Reviewing a minibinder against a bacterial mRNA interferase

The binder covered a surface of a bacterial mRNA interferase that ran from a loop rich in lysines and hydrophobic residues, across a helix lined with glutamates, to the end of the chain. All structures and binding effects here were computed, and none was tested by experiment.

Target sequence: MTAVYLRRDVVDVILDPRVGSEQKGTRPCLIVQNDVGNQYAPTTIVVPFTDLKNVKKMYPTLVKVDAGEGGLALDSAALCAQIVTIDKSRIKKKRGTVSETTMEEIEEALKISLDLH

Starting binder, 78 residues: GPWWTADNMTPEEREETIRFTRFALRILSRSLPEHQEALAAAEEAGDEEEAERSARRVRVAQRLIKLNSDFLEALEAQ

A model of the two together, with the target as the first chain:
């Protein structure tokens, strides 16, 4: 794995099975870790996307991202309350990069999720 | 749109959502003036790139405050 994945990149990630009914699989995720960490650490920090049709209730920690942005095939929601550290070896490929406006919406949602000032 | 609608909530879900939306508005209301101050500083310094970034953050925070405020109003009207 010689590729460097950067903050704002949309990447395909192999997510571990969860206990119970959760299912393993490849999901698009947004890299939110700072780029110093992305360059030097064995891990990165991501937020998963879900198909917008799967969203049953609105929460301020959900950010809509239109199909086509960042290489997303479907209208999607970034799940900013589901912040996950992953080993970089679990990244399969880059789909694209979200806009700076979208990333700034994600930043506000992360502050809400984490109660940051 | 259906993304921000209050319909189809139980009373308990609605109350929890009201609390979360109020919390989100508190965070956003702090973020906005911080971005406005950064914009003013960038404009005074003649830093066009930073001014553009700060202006974008102001617009994003304003839009999110509006969306969450409208959602809260709809939730509280029930």
């Amino acid at each position: 794995m010689t590729a460097v994945y950067l903050r704002r990149d949309v990447v395909d990630v192999i997510l571990d099975p969860r206990v119970g009914s959760e299912q393993k699989g490849t999901r698009p995720c947004l890299i939110v870790q700072n780029d110093v960490g992305n360059q030097y650490a064995p891990t990165t920090i991501v937020v998963p996307f879900t198909d917008l049709k799967n969203v049953k209730k609105m929460y301020p920690t959900l950010v809509k991202v239109d199909a086509g942005e960042g290489g997303l095939a479907l209208d999607s929601a970034a799940l900013c309350a589901q912040i996950v550290t992953i080993d970089k070896s679990r990244i399969k490929k880059k789909r694209g990069t979200v806009s700076e406006t979208t990333m700034e919406e994600i930043e506000e949602a992360l502050k809400i999720s984490l109660d940051l000032h | 749109g259906p993304w921000w609608t209050a319909d189809n909530m139980t009373p308990e879900e609605r109350e929890e959502t009201i609390r979360f939306t109020r919390f989100a508005l508190r965070i956003l209301s702090r973020s906005l003036p911080e971005h406005q101050e950064a914009l003013a500083a960038a404009e005074e310094a003649g830093d066009e790139e930073e001014a553009e970034r700060s202006a974008r953050r102001v617009r994003v925070a304003q839009r999110l405050i509006k969306l969450n405020s409208d959602f809260l109003e709809a939730l509280e009207a029930q």

In the starting model, the binder's first helix laid Phe20, Phe23, Ala24, Ile27 and Leu28 around target Ile112, with Phe20 and Ala24 also meeting target Pro60. Its second helix presented Arg56, Arg57 and Arg63 to the target's glutamates, while binder Trp4 and Glu13 met the target loop.

The first mutant changed phenylalanine 23 to tyrosine, and predicted affinity was essentially unchanged. The ring still rested on target Ile112 and Asp115, and the new hydroxyl formed hydrogen bonds to Asp115 and the Ile112 backbone. Those bonds may only have repaid the cost of taking the hydroxyl out of water. The edit was not kept.

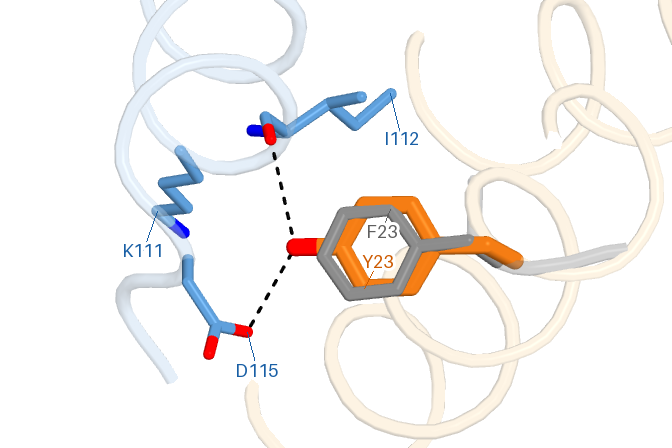
Phenylalanine 23 to tyrosine beside target Lys111, Ile112 and Asp115, with the old side chain gray, the new one orange and target residues blue. These views use one predicted model apiece and draw its polar contacts as dashes; the description keeps to bonds found in a majority of the models.

Changing asparagine 8 to glutamate had a neutral predicted effect. Neither side chain at this binder loop position made lasting contact with the target, so the added charge had no evident partner. The starting design remained the best so far.

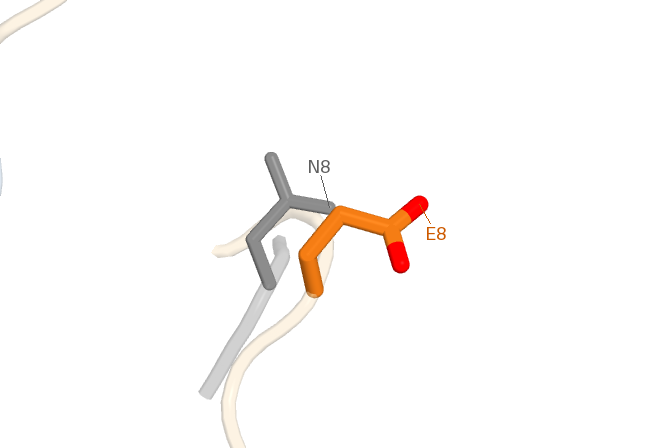
Asparagine 8 to glutamate, with no target residue near enough to be drawn.

A mutant combining tryptophan 4 to arginine with phenylalanine 23 to glutamate was predicted to bind far worse and was dropped. The tryptophan had lain against target Met58, and the phenylalanine against target Ile112 and Asp115, but the mutant could not be placed reliably. Charged side chains probably suited these largely hydrophobic contacts poorly, and Asp115 may have repelled the glutamate, though neither edit was tried alone.

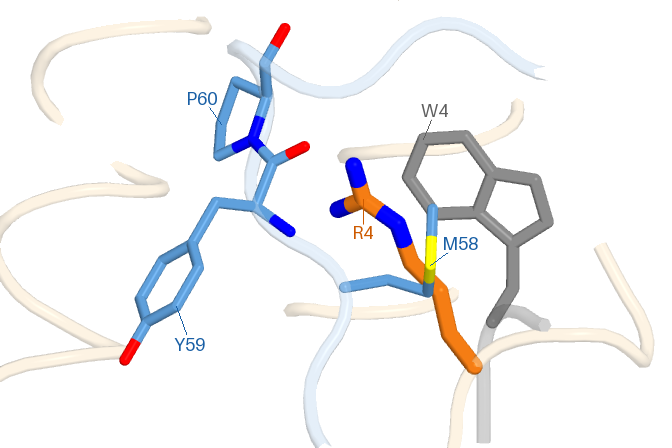
Tryptophan 4 to arginine, near target Met58, Tyr59 and Pro60.

With phenylalanine 23 to proline, predicted affinity decreased. Proline did not maintain the ring's contacts with target Ile112 and Asp115, and binder Phe20 also lost touch with Ile112. Proline lacks the backbone hydrogen that helices use for bonding, so it may have distorted the first helix as well. The edit was rejected.

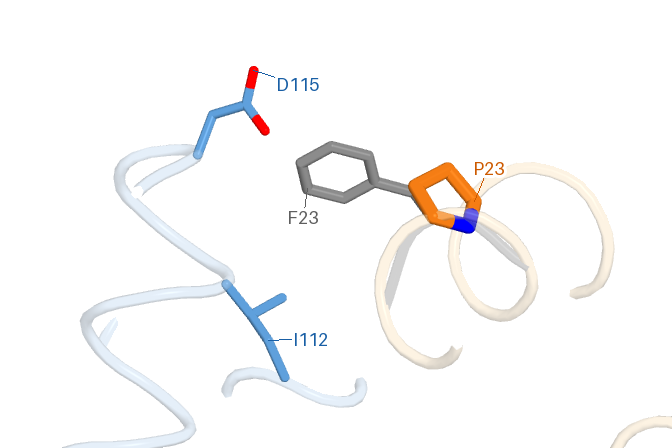
Phenylalanine 23 to proline, beside target Ile112 and Asp115.

Leucine 28 to arginine together with arginine 30 to threonine had a negative predicted effect. In the first helix, the leucine had touched target Glu108 and Ile112, and the original arginine had touched target His117. The mutant gave no dependable bound structure. Losing hydrophobic cover on Ile112 was a plausible cause, but the edits could not be separated, and both were discarded.

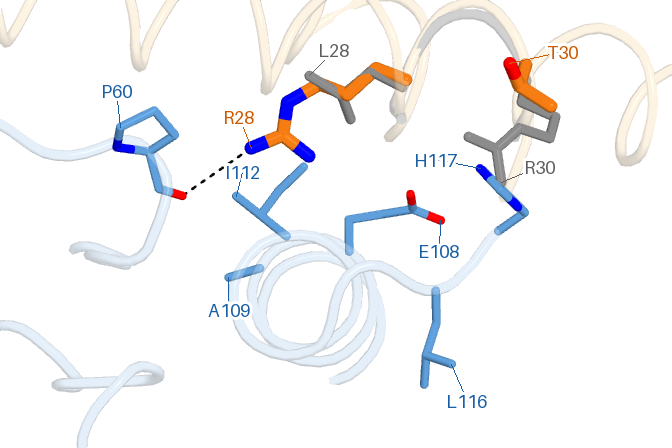
Leucine 28 to arginine and arginine 30 to threonine, with target residues including Glu108, Ile112 and His117.

Pairing phenylalanine 23 to tyrosine with proline 33 to serine increased predicted affinity greatly. The tyrosine again added hydrogen bonds to target Asp115 and the Ile112 backbone, while binder Phe20 lost its contact with target Tyr59. Position 33 had no stable target contact before or after. Because tyrosine alone had been neutral, the gain appeared to need the serine, perhaps because removing a proline steadied the first helix. Whether it also needed the tyrosine was not established. This mutant became the best design so far.

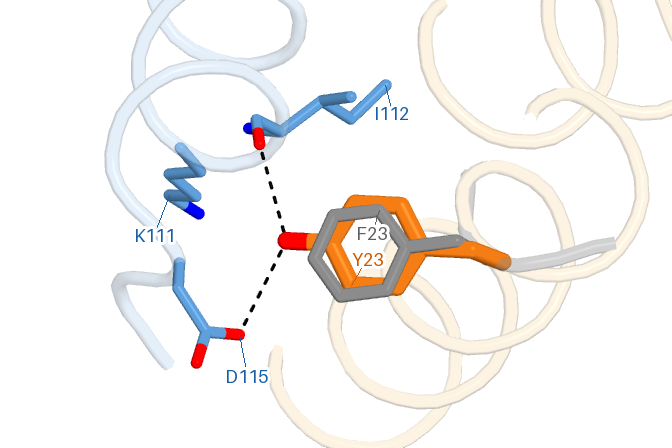
Phenylalanine 23 to tyrosine, with target Lys111, Ile112 and Asp115.

On that new background, tryptophan 4 to isoleucine plus alanine 24 to methionine gave much lower predicted affinity, and neither edit was retained. The tryptophan had covered target Met58, and the alanine had fitted against target Pro60 and Ile112. No trustworthy placement emerged for the mutant. Methionine may have been too long for its space, isoleucine may have been a poor substitute for the broad ring, or both.

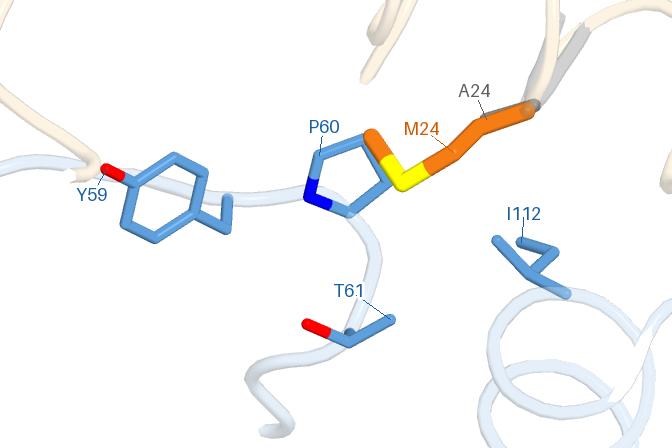
Alanine 24 to methionine, overlaid on the earlier design's pose beside target Tyr59, Pro60, Thr61 and Ile112.

Asparagine 8 to glutamate was tried again, now on the best design so far, and left predicted affinity about level. This loop position still formed no persistent contact with the target, and asparagine stayed.

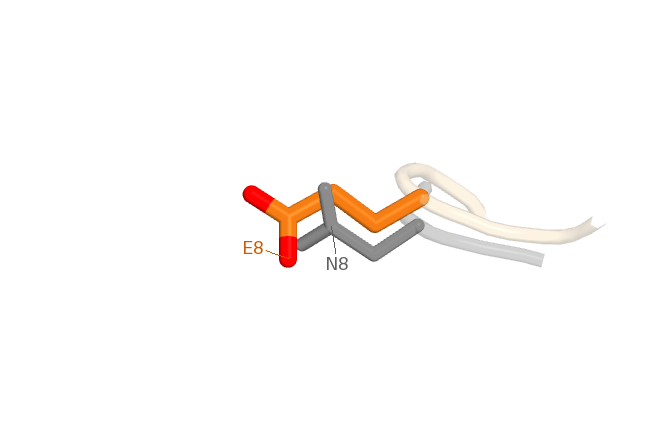
Asparagine 8 to glutamate, with no target residue within drawing distance.

The mutant changing arginine 63 to histidine was predicted to bind about equally well. Arginine had formed a salt bridge from the second helix to target Glu105, which the shorter, mostly uncharged histidine only grazed. That bridge therefore seemed dispensable here, possibly because other binder arginines also faced the acidic helix. Arginine was retained.

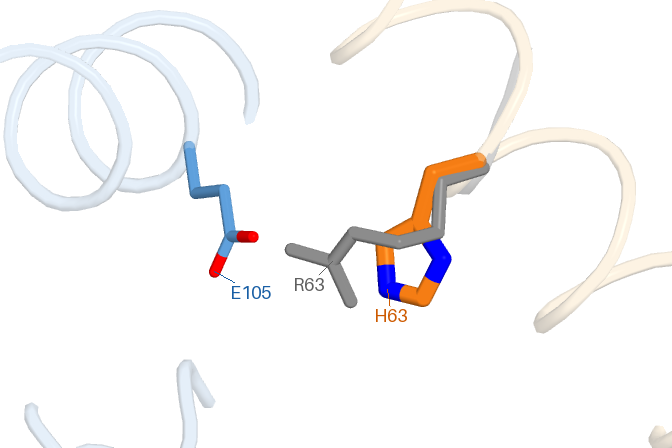
Arginine 63 to histidine, opposite target Glu105.

Arginine 30 to isoleucine had a positive predicted effect and was carried forward. Arginine had both leaned on target His117 and hydrogen-bonded to it, whereas isoleucine kept only the nonpolar contact. A compact hydrophobic side chain may have met the histidine ring at less cost in flexibility, although the contacts alone did not explain the gain.

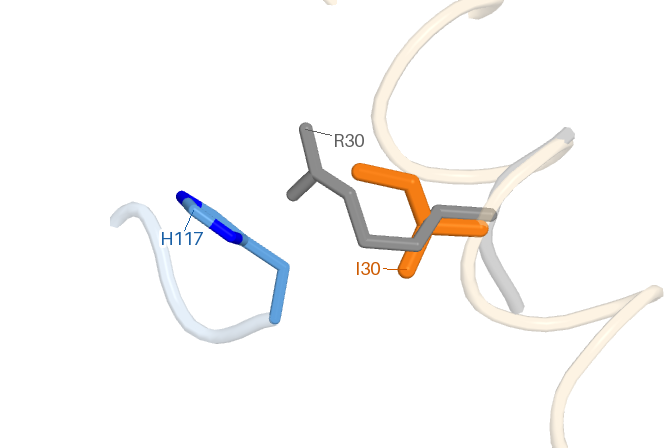
Arginine 30 to isoleucine, beside target His117.

Predicted affinity decreased sharply when tyrosine 23 to phenylalanine was combined with arginine 63 to alanine. The edits removed the hydroxyl that bonded to target Asp115 and the Ile112 backbone, and the charge that paired with target Glu105. The mutant's position on the target was uncertain. Each feature had looked dispensable in an earlier background, so losing both may have mattered, or alanine may have been less tolerable than histidine. Neither edit was kept.

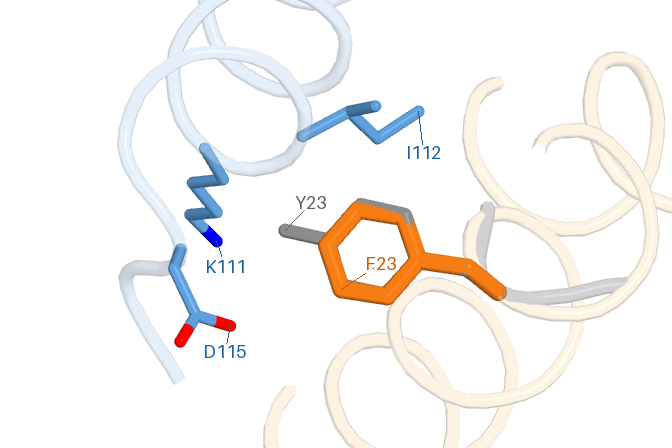
Tyrosine 23 to phenylalanine, overlaid on the earlier design's pose near target Lys111, Ile112 and Asp115.

Changing methionine 9 to arginine gave a mutant that was superior by the score, and it became the best design so far. This binder loop residue kept its contact with target Lys57 and gained a hydrogen bond to the backbone of target Met58, which may have secured the two loops together. Elsewhere, binder Thr17 and Thr21 gained contacts with target Tyr59 and Pro60 respectively. Binder Trp3 left target Leu62, and binder Tyr23 stopped resting against target Asp115 while keeping its hydrogen bond.

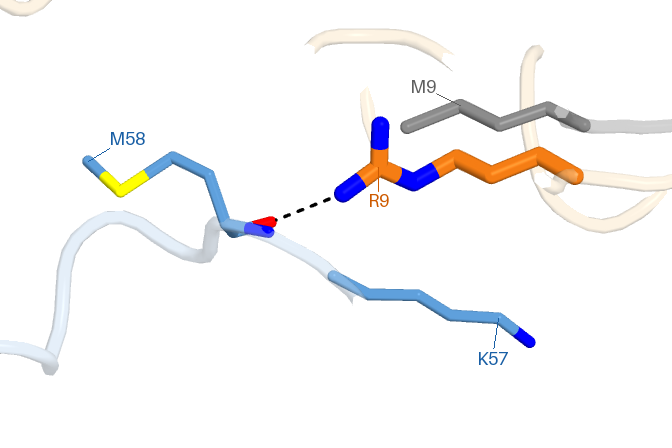
Methionine 9 to arginine, with target Lys57 and Met58.

Phenylalanine 20 to tyrosine with tyrosine 23 to methionine made little difference to predicted affinity. The new ring at position 20 still covered target Tyr59, Pro60, Thr61 and Ile112. Methionine lost the hydrogen bonds at position 23 and only brushed Ile112, while binder Trp3 regained target Leu62. Either those bonds contributed little or other changes offset their loss. The pair was not adopted.

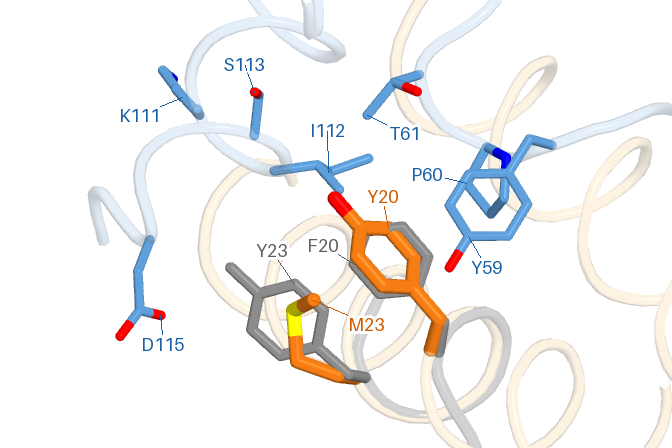
Phenylalanine 20 to tyrosine and tyrosine 23 to methionine, with target residues including Tyr59, Pro60, Ile112 and Asp115.

The predicted effect of threonine 5 to serine was neutral. From the binder loop, threonine had lightly touched target Lys56 and Met58, and serine skimmed only Met58, while binder Tyr23 settled back against target Asp115. The lost methyl group seemed unimportant, and threonine stayed.

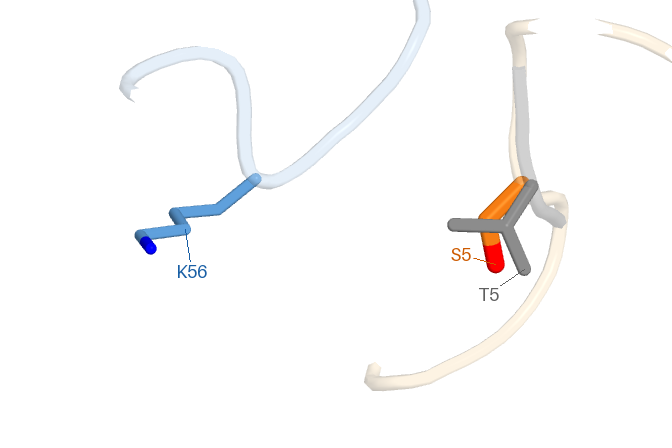
Threonine 5 to serine, near target Lys56.

Alanine 24 to valine was predicted to bind far worse. Valine still met target Pro60 and Ile112, but binder Tyr23 lost both its packing and its backbone hydrogen bond with Ile112, and binder Thr17 lost target Tyr59. The branched side chain probably wedged the first helix away from a closely fitting surface. Alanine was kept.

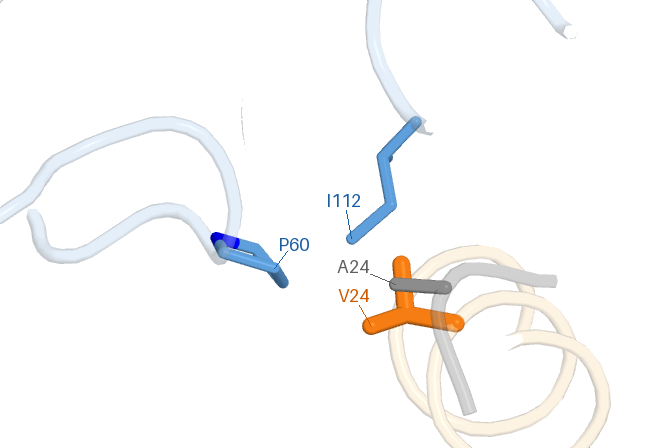
Alanine 24 to valine, beside target Pro60 and Ile112.

Threonine 5 to serine combined with alanine 24 to isoleucine had a strongly negative predicted effect and was set aside. The modelled complex was too uncertain for its contacts to be read. Since the serine alone had been neutral, isoleucine was the likely cause, presumably crowding target Pro60 and Ile112 where alanine had fitted.

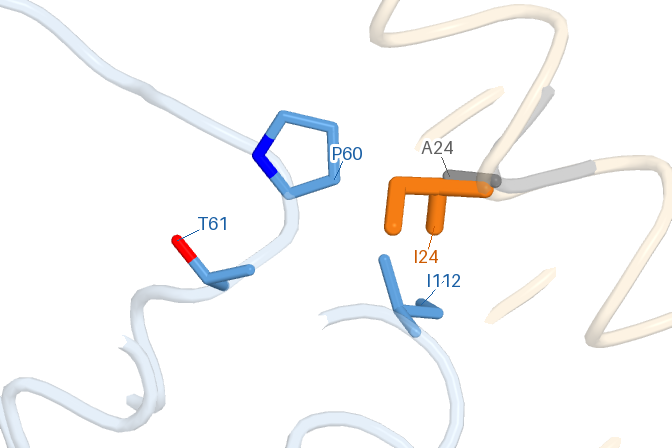
Alanine 24 to isoleucine, overlaid on the earlier design's pose with target Pro60, Thr61 and Ile112.

For glutamate 13 to tyrosine, predicted affinity was much lower. The glutamate, in the first helix, had made a salt bridge with target Lys57. Tyrosine instead lay against target Lys57 and Tyr59 and hydrogen-bonded to the Met58 backbone, while binder Arg9 lost its own bond to that backbone and binder Thr17 lost Tyr59. The ring apparently displaced its neighbours' contacts as well as removing a charge pair, and the edit was rejected.

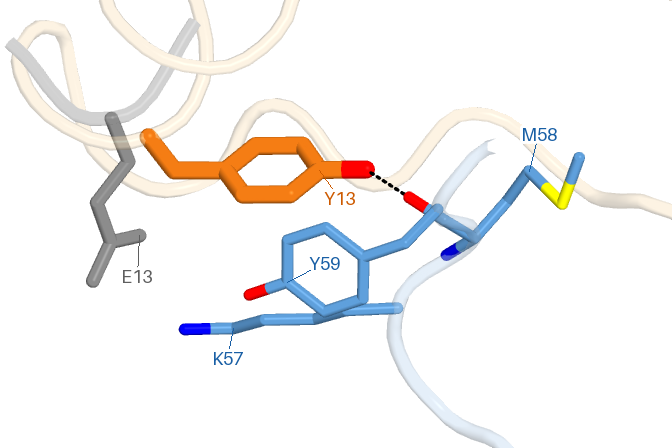
Glutamate 13 to tyrosine, with target Lys57, Met58 and Tyr59.

The best design overall carried methionine 9 to arginine, phenylalanine 23 to tyrosine, arginine 30 to isoleucine and proline 33 to serine. It was predicted to bind far better than the starting design, and its interface was modelled with confidence.

Final binder: GPWWTADNRTPEEREETIRFTRYALRILSISLSEHQEALAAAEEAGDEEEAERSARRVRVAQRLIKLNSDFLEALEAQ

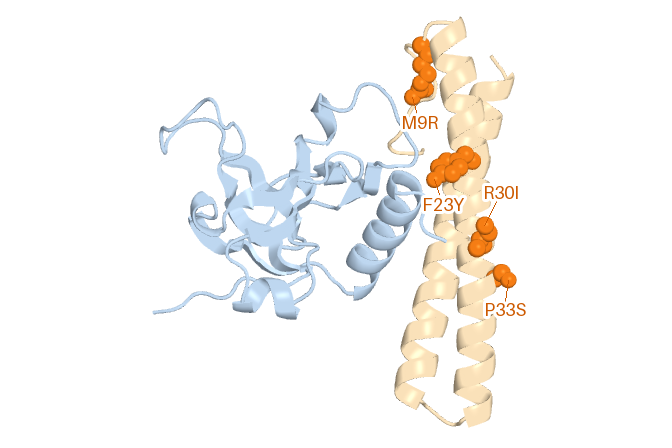
The final complex, with the target pale blue, the binder pale orange and the side chains that differ from the start as orange spheres.

The predictions favored a binder helix fitted closely over target Pro60 and Ile112, with an aromatic ring at binder position 20, a small alanine at 24 and hydrophobic side chains at 27 and 28. Tyrosine suited position 23, although its hydrogen bonds were not shown to be essential. Isoleucine was preferred to arginine at 30, beside target His117, and serine to proline at 33, at least alongside binder Tyr23.

At the target loop, the favored arrangement had binder Arg9 reaching the backbone of target Met58, binder Trp4 against that same residue and binder Glu13 paired with target Lys57. Binder Arg56 and Arg57 matched the target's glutamates but, like Ile27, were never varied, and Arg63 tolerated histidine. The predictions argued against larger side chains at binder position 24, proline at 23 and tyrosine at 13. Less conclusively, because the edits came in pairs, they also disfavored replacing Trp4, putting a charge at 23 or 28, and removing the Tyr23 hydroxyl together with the Arg63 side chain.